# Fitting a nanobody to a helix-turn-helix protein

How does a binder grip a surface of small helical side chains and exposed loop backbone, with charged residues nearby? Alanine and valine offer little area to bury, while backbone hydrogen bonds demand precise alignment. This is the problem posed by the target, a DNA-binding helix-turn-helix protein from Corynebacterium.

Target sequence: MDEQGIIPTLSLQQRMRIAREHLGLTQAKMARQIGISRATYASTEQGVRQPRPEELATLAAVTGISQHWLETGEMEKGEQ

Starting nanobody: QVQLVESGGGLVQAGGSLRLSCAASGFTSGISQTAWFRRAPGKEREFVAAIDARSGRTFYTDSVKGRFTISRDHAKNTVSLQMNSLRPEDTAVYYCATNDNGLSYNYWGQGTRVTVSA

Every structure and every effect on binding described here is computed rather than measured. Mutations are always in the nanobody, and each mutant is built from and compared with the incumbent, the best design so far.

## Gly102→Leu and Tyr105→Trp

What do larger side chains at these CDR3 positions do? The mutant is predicted to bind worse. Gly102 originally pairs backbones with target Ser66, while Tyr105 hydrogen-bonds to target Ala61's backbone and rests against Ala61, Thr63 and Gly64. The mutant cannot be placed reliably, so its contacts are unknown.

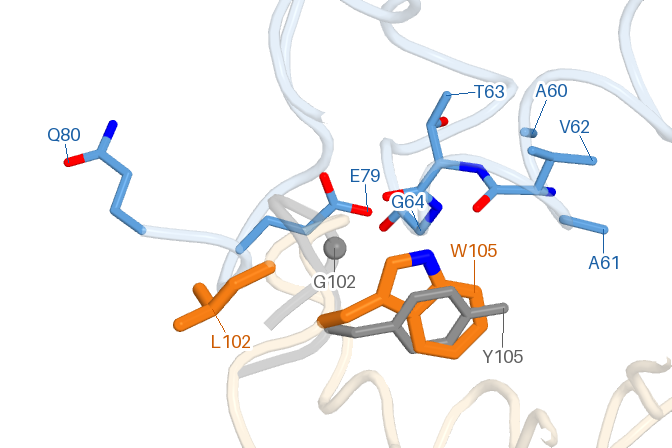
Gly102→Leu and Tyr105→Trp overlaid on the earlier pose, with old side chains gray, new ones orange and target residues, including Ala61 and Gly64, blue. Each close-up shows one of several predicted models, with close polar atoms joined by dashes; a bond that most other predictions lack is treated as absent in the text.

## Gln33→Asp and Phe59→Met

What about an acid in CDR1 and methionine in CDR2? The modelled interaction gets weaker. Gln33 only grazes the target, whereas Phe59 covers its helical Ala57, Thr58 and Ala61. Losing that ring may cost packing, but no dependable pose confirms it.

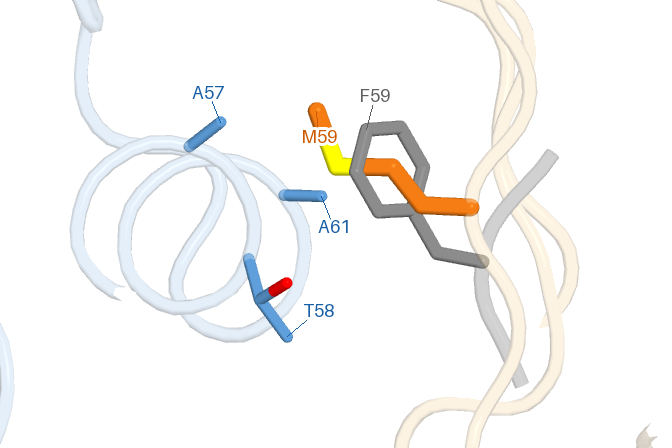
Phe59→Met beside target Ala57, Thr58 and Ala61.

## Leu103→Tyr and Tyr105→Phe

How does CDR3 fare with a ring added and a neighbour's hydroxyl removed? It underperforms in silico. The mutations replace the leucine lying against target Met75 and remove the group that bonds to target Ala61. With the new geometry uncertain, either could be responsible.

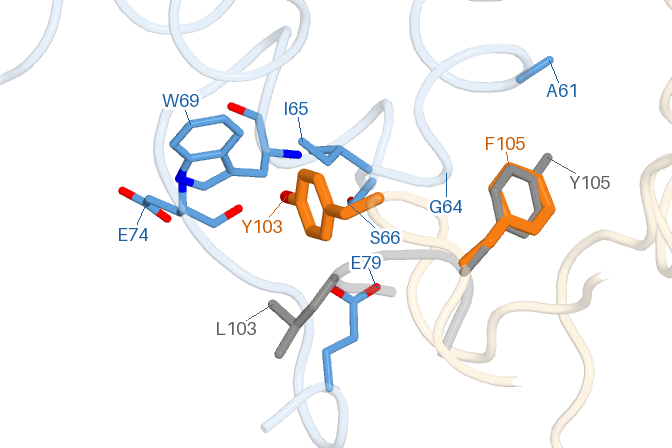
Leu103→Tyr and Tyr105→Phe on the earlier pose, near target Ala61, Ser66 and Trp69.

## Gly102→Tyr and Tyr105→Met

What if position 102 gains a ring while 105 loses one? This is predicted to weaken binding. Tyrosine may restrict the backbone shape that lets Gly102 meet target Ser66, and methionine lacks Tyr105's flat face, but the mutant's placement is unresolved.

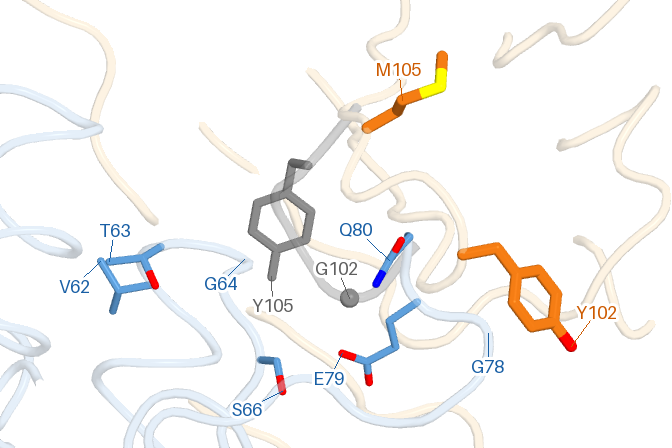
Gly102→Tyr and Tyr105→Met on the earlier pose, near target Thr63, Gly64 and Ser66.

## Leu103→Ile and Tyr105→Trp

What follows from shifting a branch and enlarging a ring? The pair is predicted to destabilize the complex. Both stay hydrophobic, so shape may matter where the originals meet target Met75 and Ala61, though there is no trustworthy structure to check.

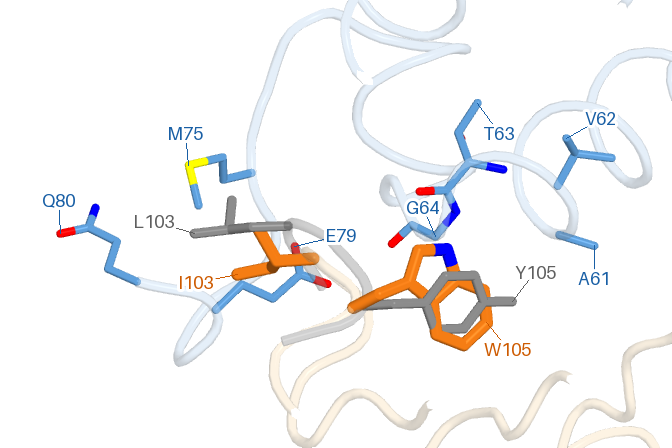
Leu103→Ile and Tyr105→Trp on the earlier pose, near target Ala61, Gly64 and Met75.

## Phe59→Leu and Leu103→Gly

How does trimming two hydrophobic residues turn out? The mutant is predicted to bind worse. It plausibly sacrifices packing against both the target's Ala57–Ala61 stretch and its Met75, although where it would sit is unclear.

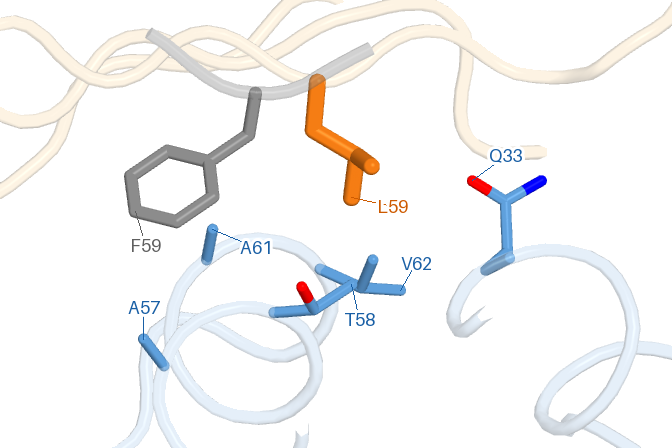
Phe59→Leu beside target Ala57, Thr58 and Ala61.

## Asn101→Ile and Tyr105→Leu

What does a more aliphatic CDR3 do? The modelled interaction gets weaker, leaving the starting design as incumbent. Asn101 has no lasting target contact, which makes the loss of Tyr105's ring the likelier cause, a tentative inference without a settled pose.

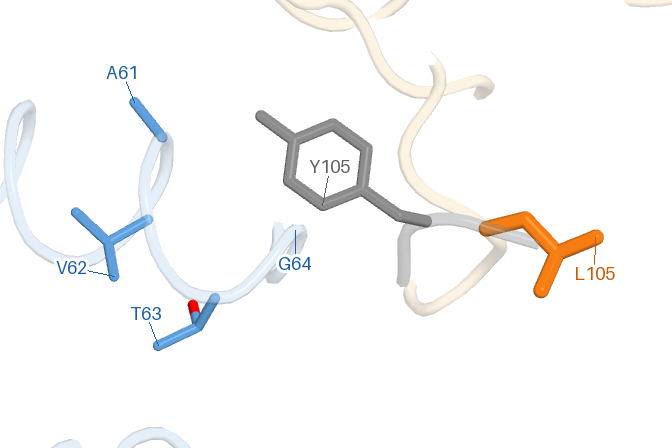
Tyr105→Leu beside target Ala61, Val62, Thr63 and Gly64.

## Asn99→Ser and Asn101→Lys

What happens when two CDR3 asparagines become serine and lysine? The mutant is predicted to bind far better and becomes the incumbent. Ser99 retains the hydrogen bond to target Gly64's backbone and now also nestles against that residue, while Lys101 merely brushes target Met75 and Glu79.

Nearby, binder Ser104 gains a bond to target Thr63's backbone and packing against Ile65, as binder Leu103 loses its packing against Met75. The shorter serine may let the loop settle closer, but the mutations are not separated here.

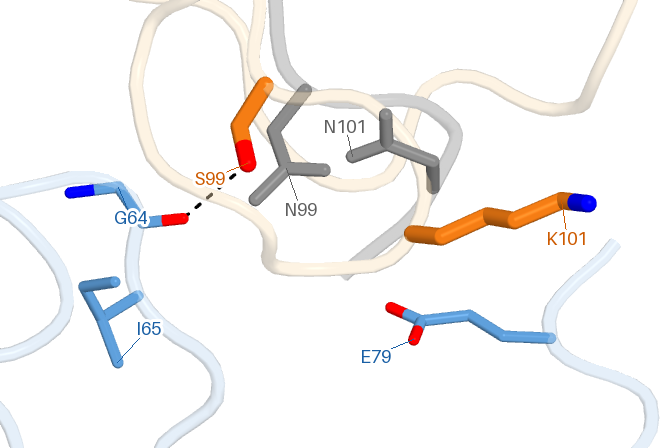
Asn99→Ser and Asn101→Lys with target Gly64, Ile65 and Glu79.

## Ser104→Asp

How does a negative charge fare at this CDR3 position? It is predicted to weaken binding greatly. Ser104 bonds to the backbones of target Thr63 and Gly64 and lies against His22 and Ile65. No reliable pose emerges, but a carboxylate would probably be costly to bury beside backbone carbonyls.

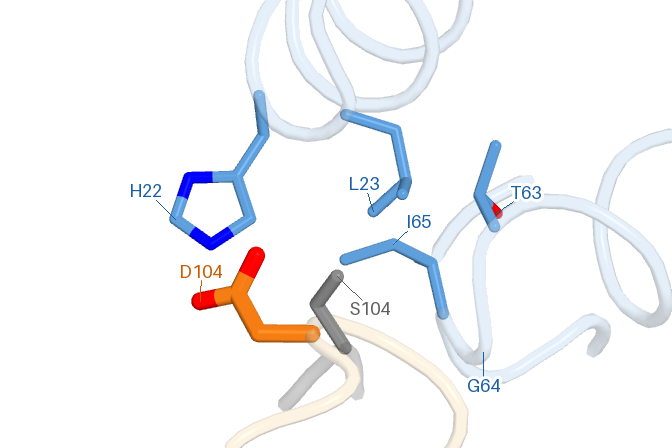
Ser104→Asp on the earlier pose, among target His22, Thr63, Gly64 and Ile65.

## Arg54→His and Gly102→His

What do histidines in CDR2 and CDR3 bring? The mutant underperforms in silico. Arg54's salt bridge with target Glu76 and Gly102's backbone bond with target Ser66 both vanish, and neither histidine finds a stable partner. New packing between framework Phe37 and target Leu23 apparently does not compensate.

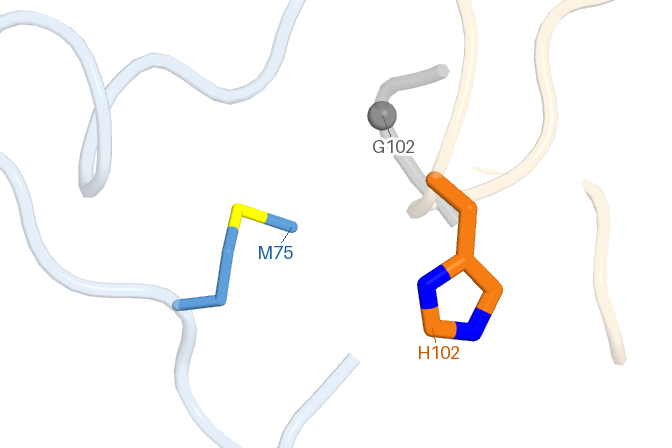
Gly102→His near target Met75, with the old binder laid onto the new pose.

## Gln33→Tyr

What does an aromatic ring do in CDR1? The modelled interaction gets stronger, and Tyr33 is carried forward. Glutamine's hydrogen bond to target Ala60's backbone gives way to packing across Ala60, Ala61 and Gly64. Such small residues plausibly leave a flat patch that suits a broad ring.

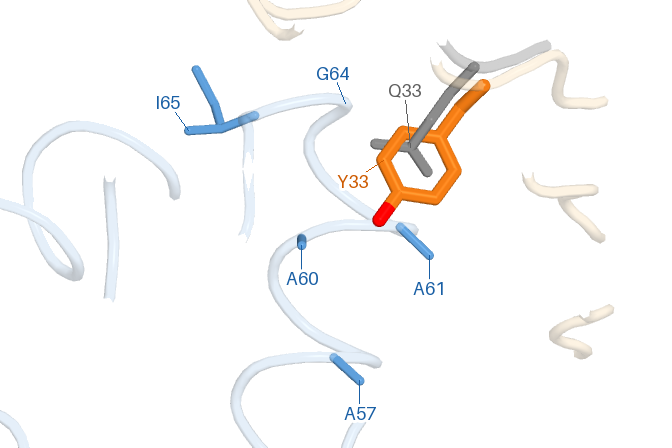
Gln33→Tyr beside target Ala60, Ala61 and Gly64.

## Lys101→Asn

What if position 101 returns to asparagine? The reversion is predicted to destabilize the complex, so lysine stays. Either residue only skims target Met75 and Glu79, so direct contacts do not explain the difference. Binder Ser104 loses its backbone bond with target Gly64, suggesting an indirect effect on the loop.

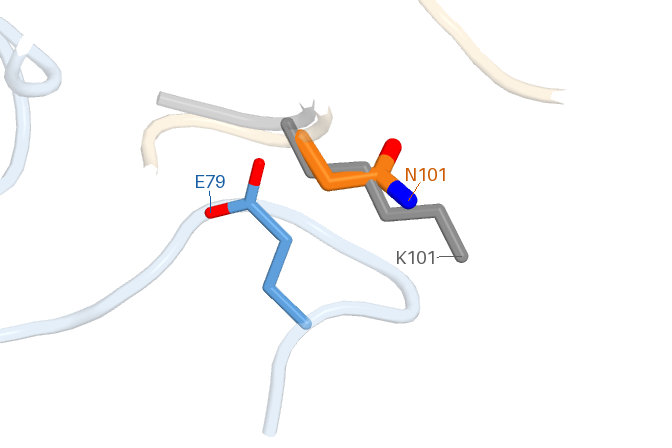
Lys101→Asn near target Glu79.

## Asp100→Val and Ser104→Gly

What comes of removing a charge and a hydroxyl from CDR3? The mutant outperforms the incumbent in silico and replaces it. Position 100 has no persistent target contact before or after. Gly104 gives up serine's contacts with target Thr63 and Ile65 but keeps the backbone bond with Gly64, and binder Tyr105 gains packing against target Val62. The loop may seat better, though neither mutation can be credited alone.

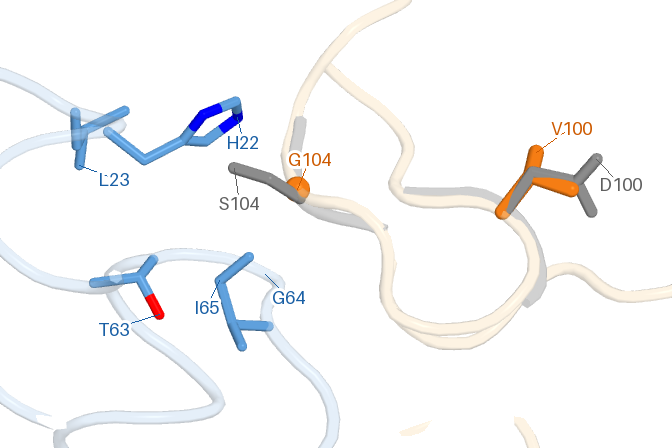
Asp100→Val and Ser104→Gly with target His22, Thr63, Gly64 and Ile65.

## Ser99→Thr and Leu103→Ser

How do an added methyl group and a smaller, polar residue combine? They are predicted to weaken binding. Thr99 preserves serine's contacts with target Gly64, and position 103 loses only a glancing touch on target Met75. The contacts offer little explanation.

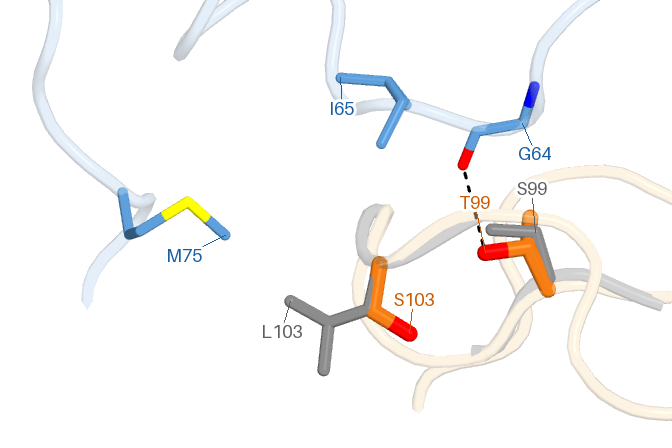
Ser99→Thr and Leu103→Ser with target Gly64, Ile65 and Met75.

## Gly104→His and Asn106→Ser

What results from changing both neighbours of binder Tyr105? The modelled interaction gets weaker. His104 hydrogen-bonds to target His22 and packs against it and Ile65, but the backbone bond with Gly64 disappears. Position 106 also loses its faint contact with target His22. Backbone pairing may be worth more than the added side-chain contacts.

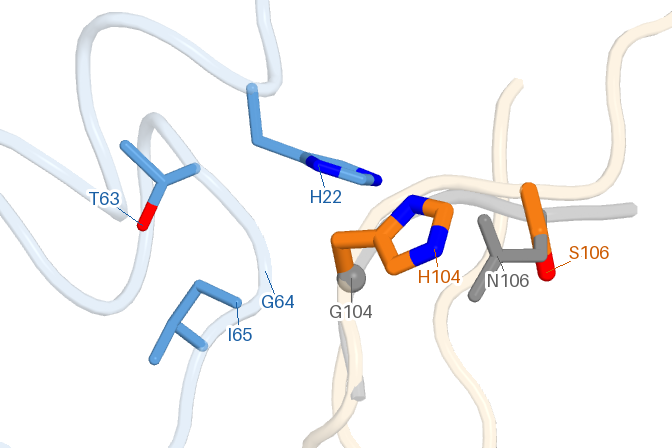
Gly104→His and Asn106→Ser with target His22, Gly64 and Ile65.

## Lys101→Ser and Tyr105→Phe

What if lysine shortens to serine while tyrosine sheds its hydroxyl? Predicted binding is about the same, and the incumbent stays. Ser101 remains peripheral. Phe105 loses the bond to target Ala61 but still covers Val62, Thr63 and Gly64, adds Leu23, and bonds through its backbone to His22 and Thr63. These gains may offset the loss.

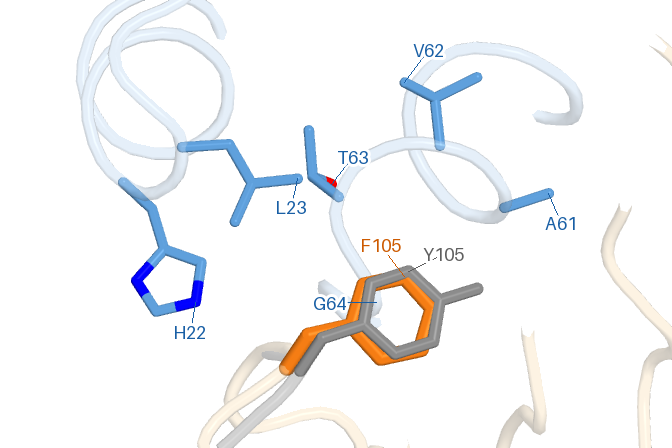
Tyr105→Phe among target His22, Leu23, Ala61 and Val62.

## What this target wants from a binder

The best design carries Gln33→Tyr, Asn99→Ser, Asp100→Val, Asn101→Lys and Ser104→Gly. It is predicted to bind far better than the start, with a confidently modelled interface.

Final sequence: QVQLVESGGGLVQAGGSLRLSCAASGFTSGISYTAWFRRAPGKEREFVAAIDARSGRTFYTDSVKGRFTISRDHAKNTVSLQMNSLRPEDTAVYYCATSVKGLGYNYWGQGTRVTVSA

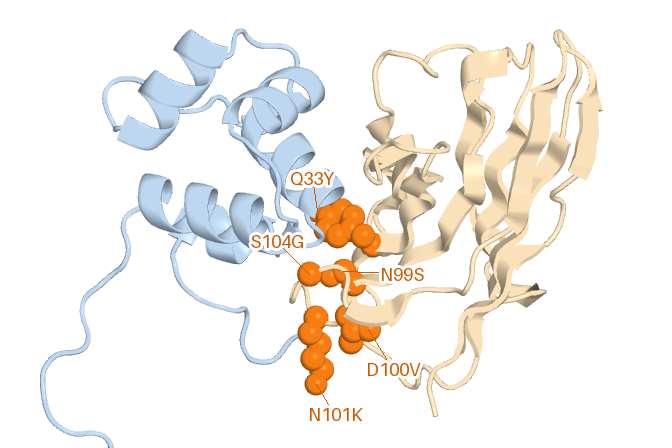
The final complex, with the target pale blue, the binder pale orange and side chains that differ from the start as orange spheres.

The predictions favor a CDR3 that meets the target's loop through small residues. Binder Gly102 and Gly104 pair backbones with target Ser66 and Gly64, respectively, and binder Ser99 adds a bond to Gly64. Lysine is favored over asparagine at binder position 101, although the serine mutant suggests its charge is not essential.

They also favor aromatic rings at binder positions 33, 59 and 105, covering the small target residues from Ala57 to Gly64, with framework Phe37 and Phe47 extending the packing. Binder Glu44, Arg54 and Arg57 supply salt bridges to target Lys29, Glu76 and Glu54, respectively.

Above all, the predictions argue against aspartate at binder position 104. More tentatively, since the evidence comes from paired mutations, they disfavor bulk at 102 or 104, removing the ring at 59, and tryptophan or aliphatic side chains at 105.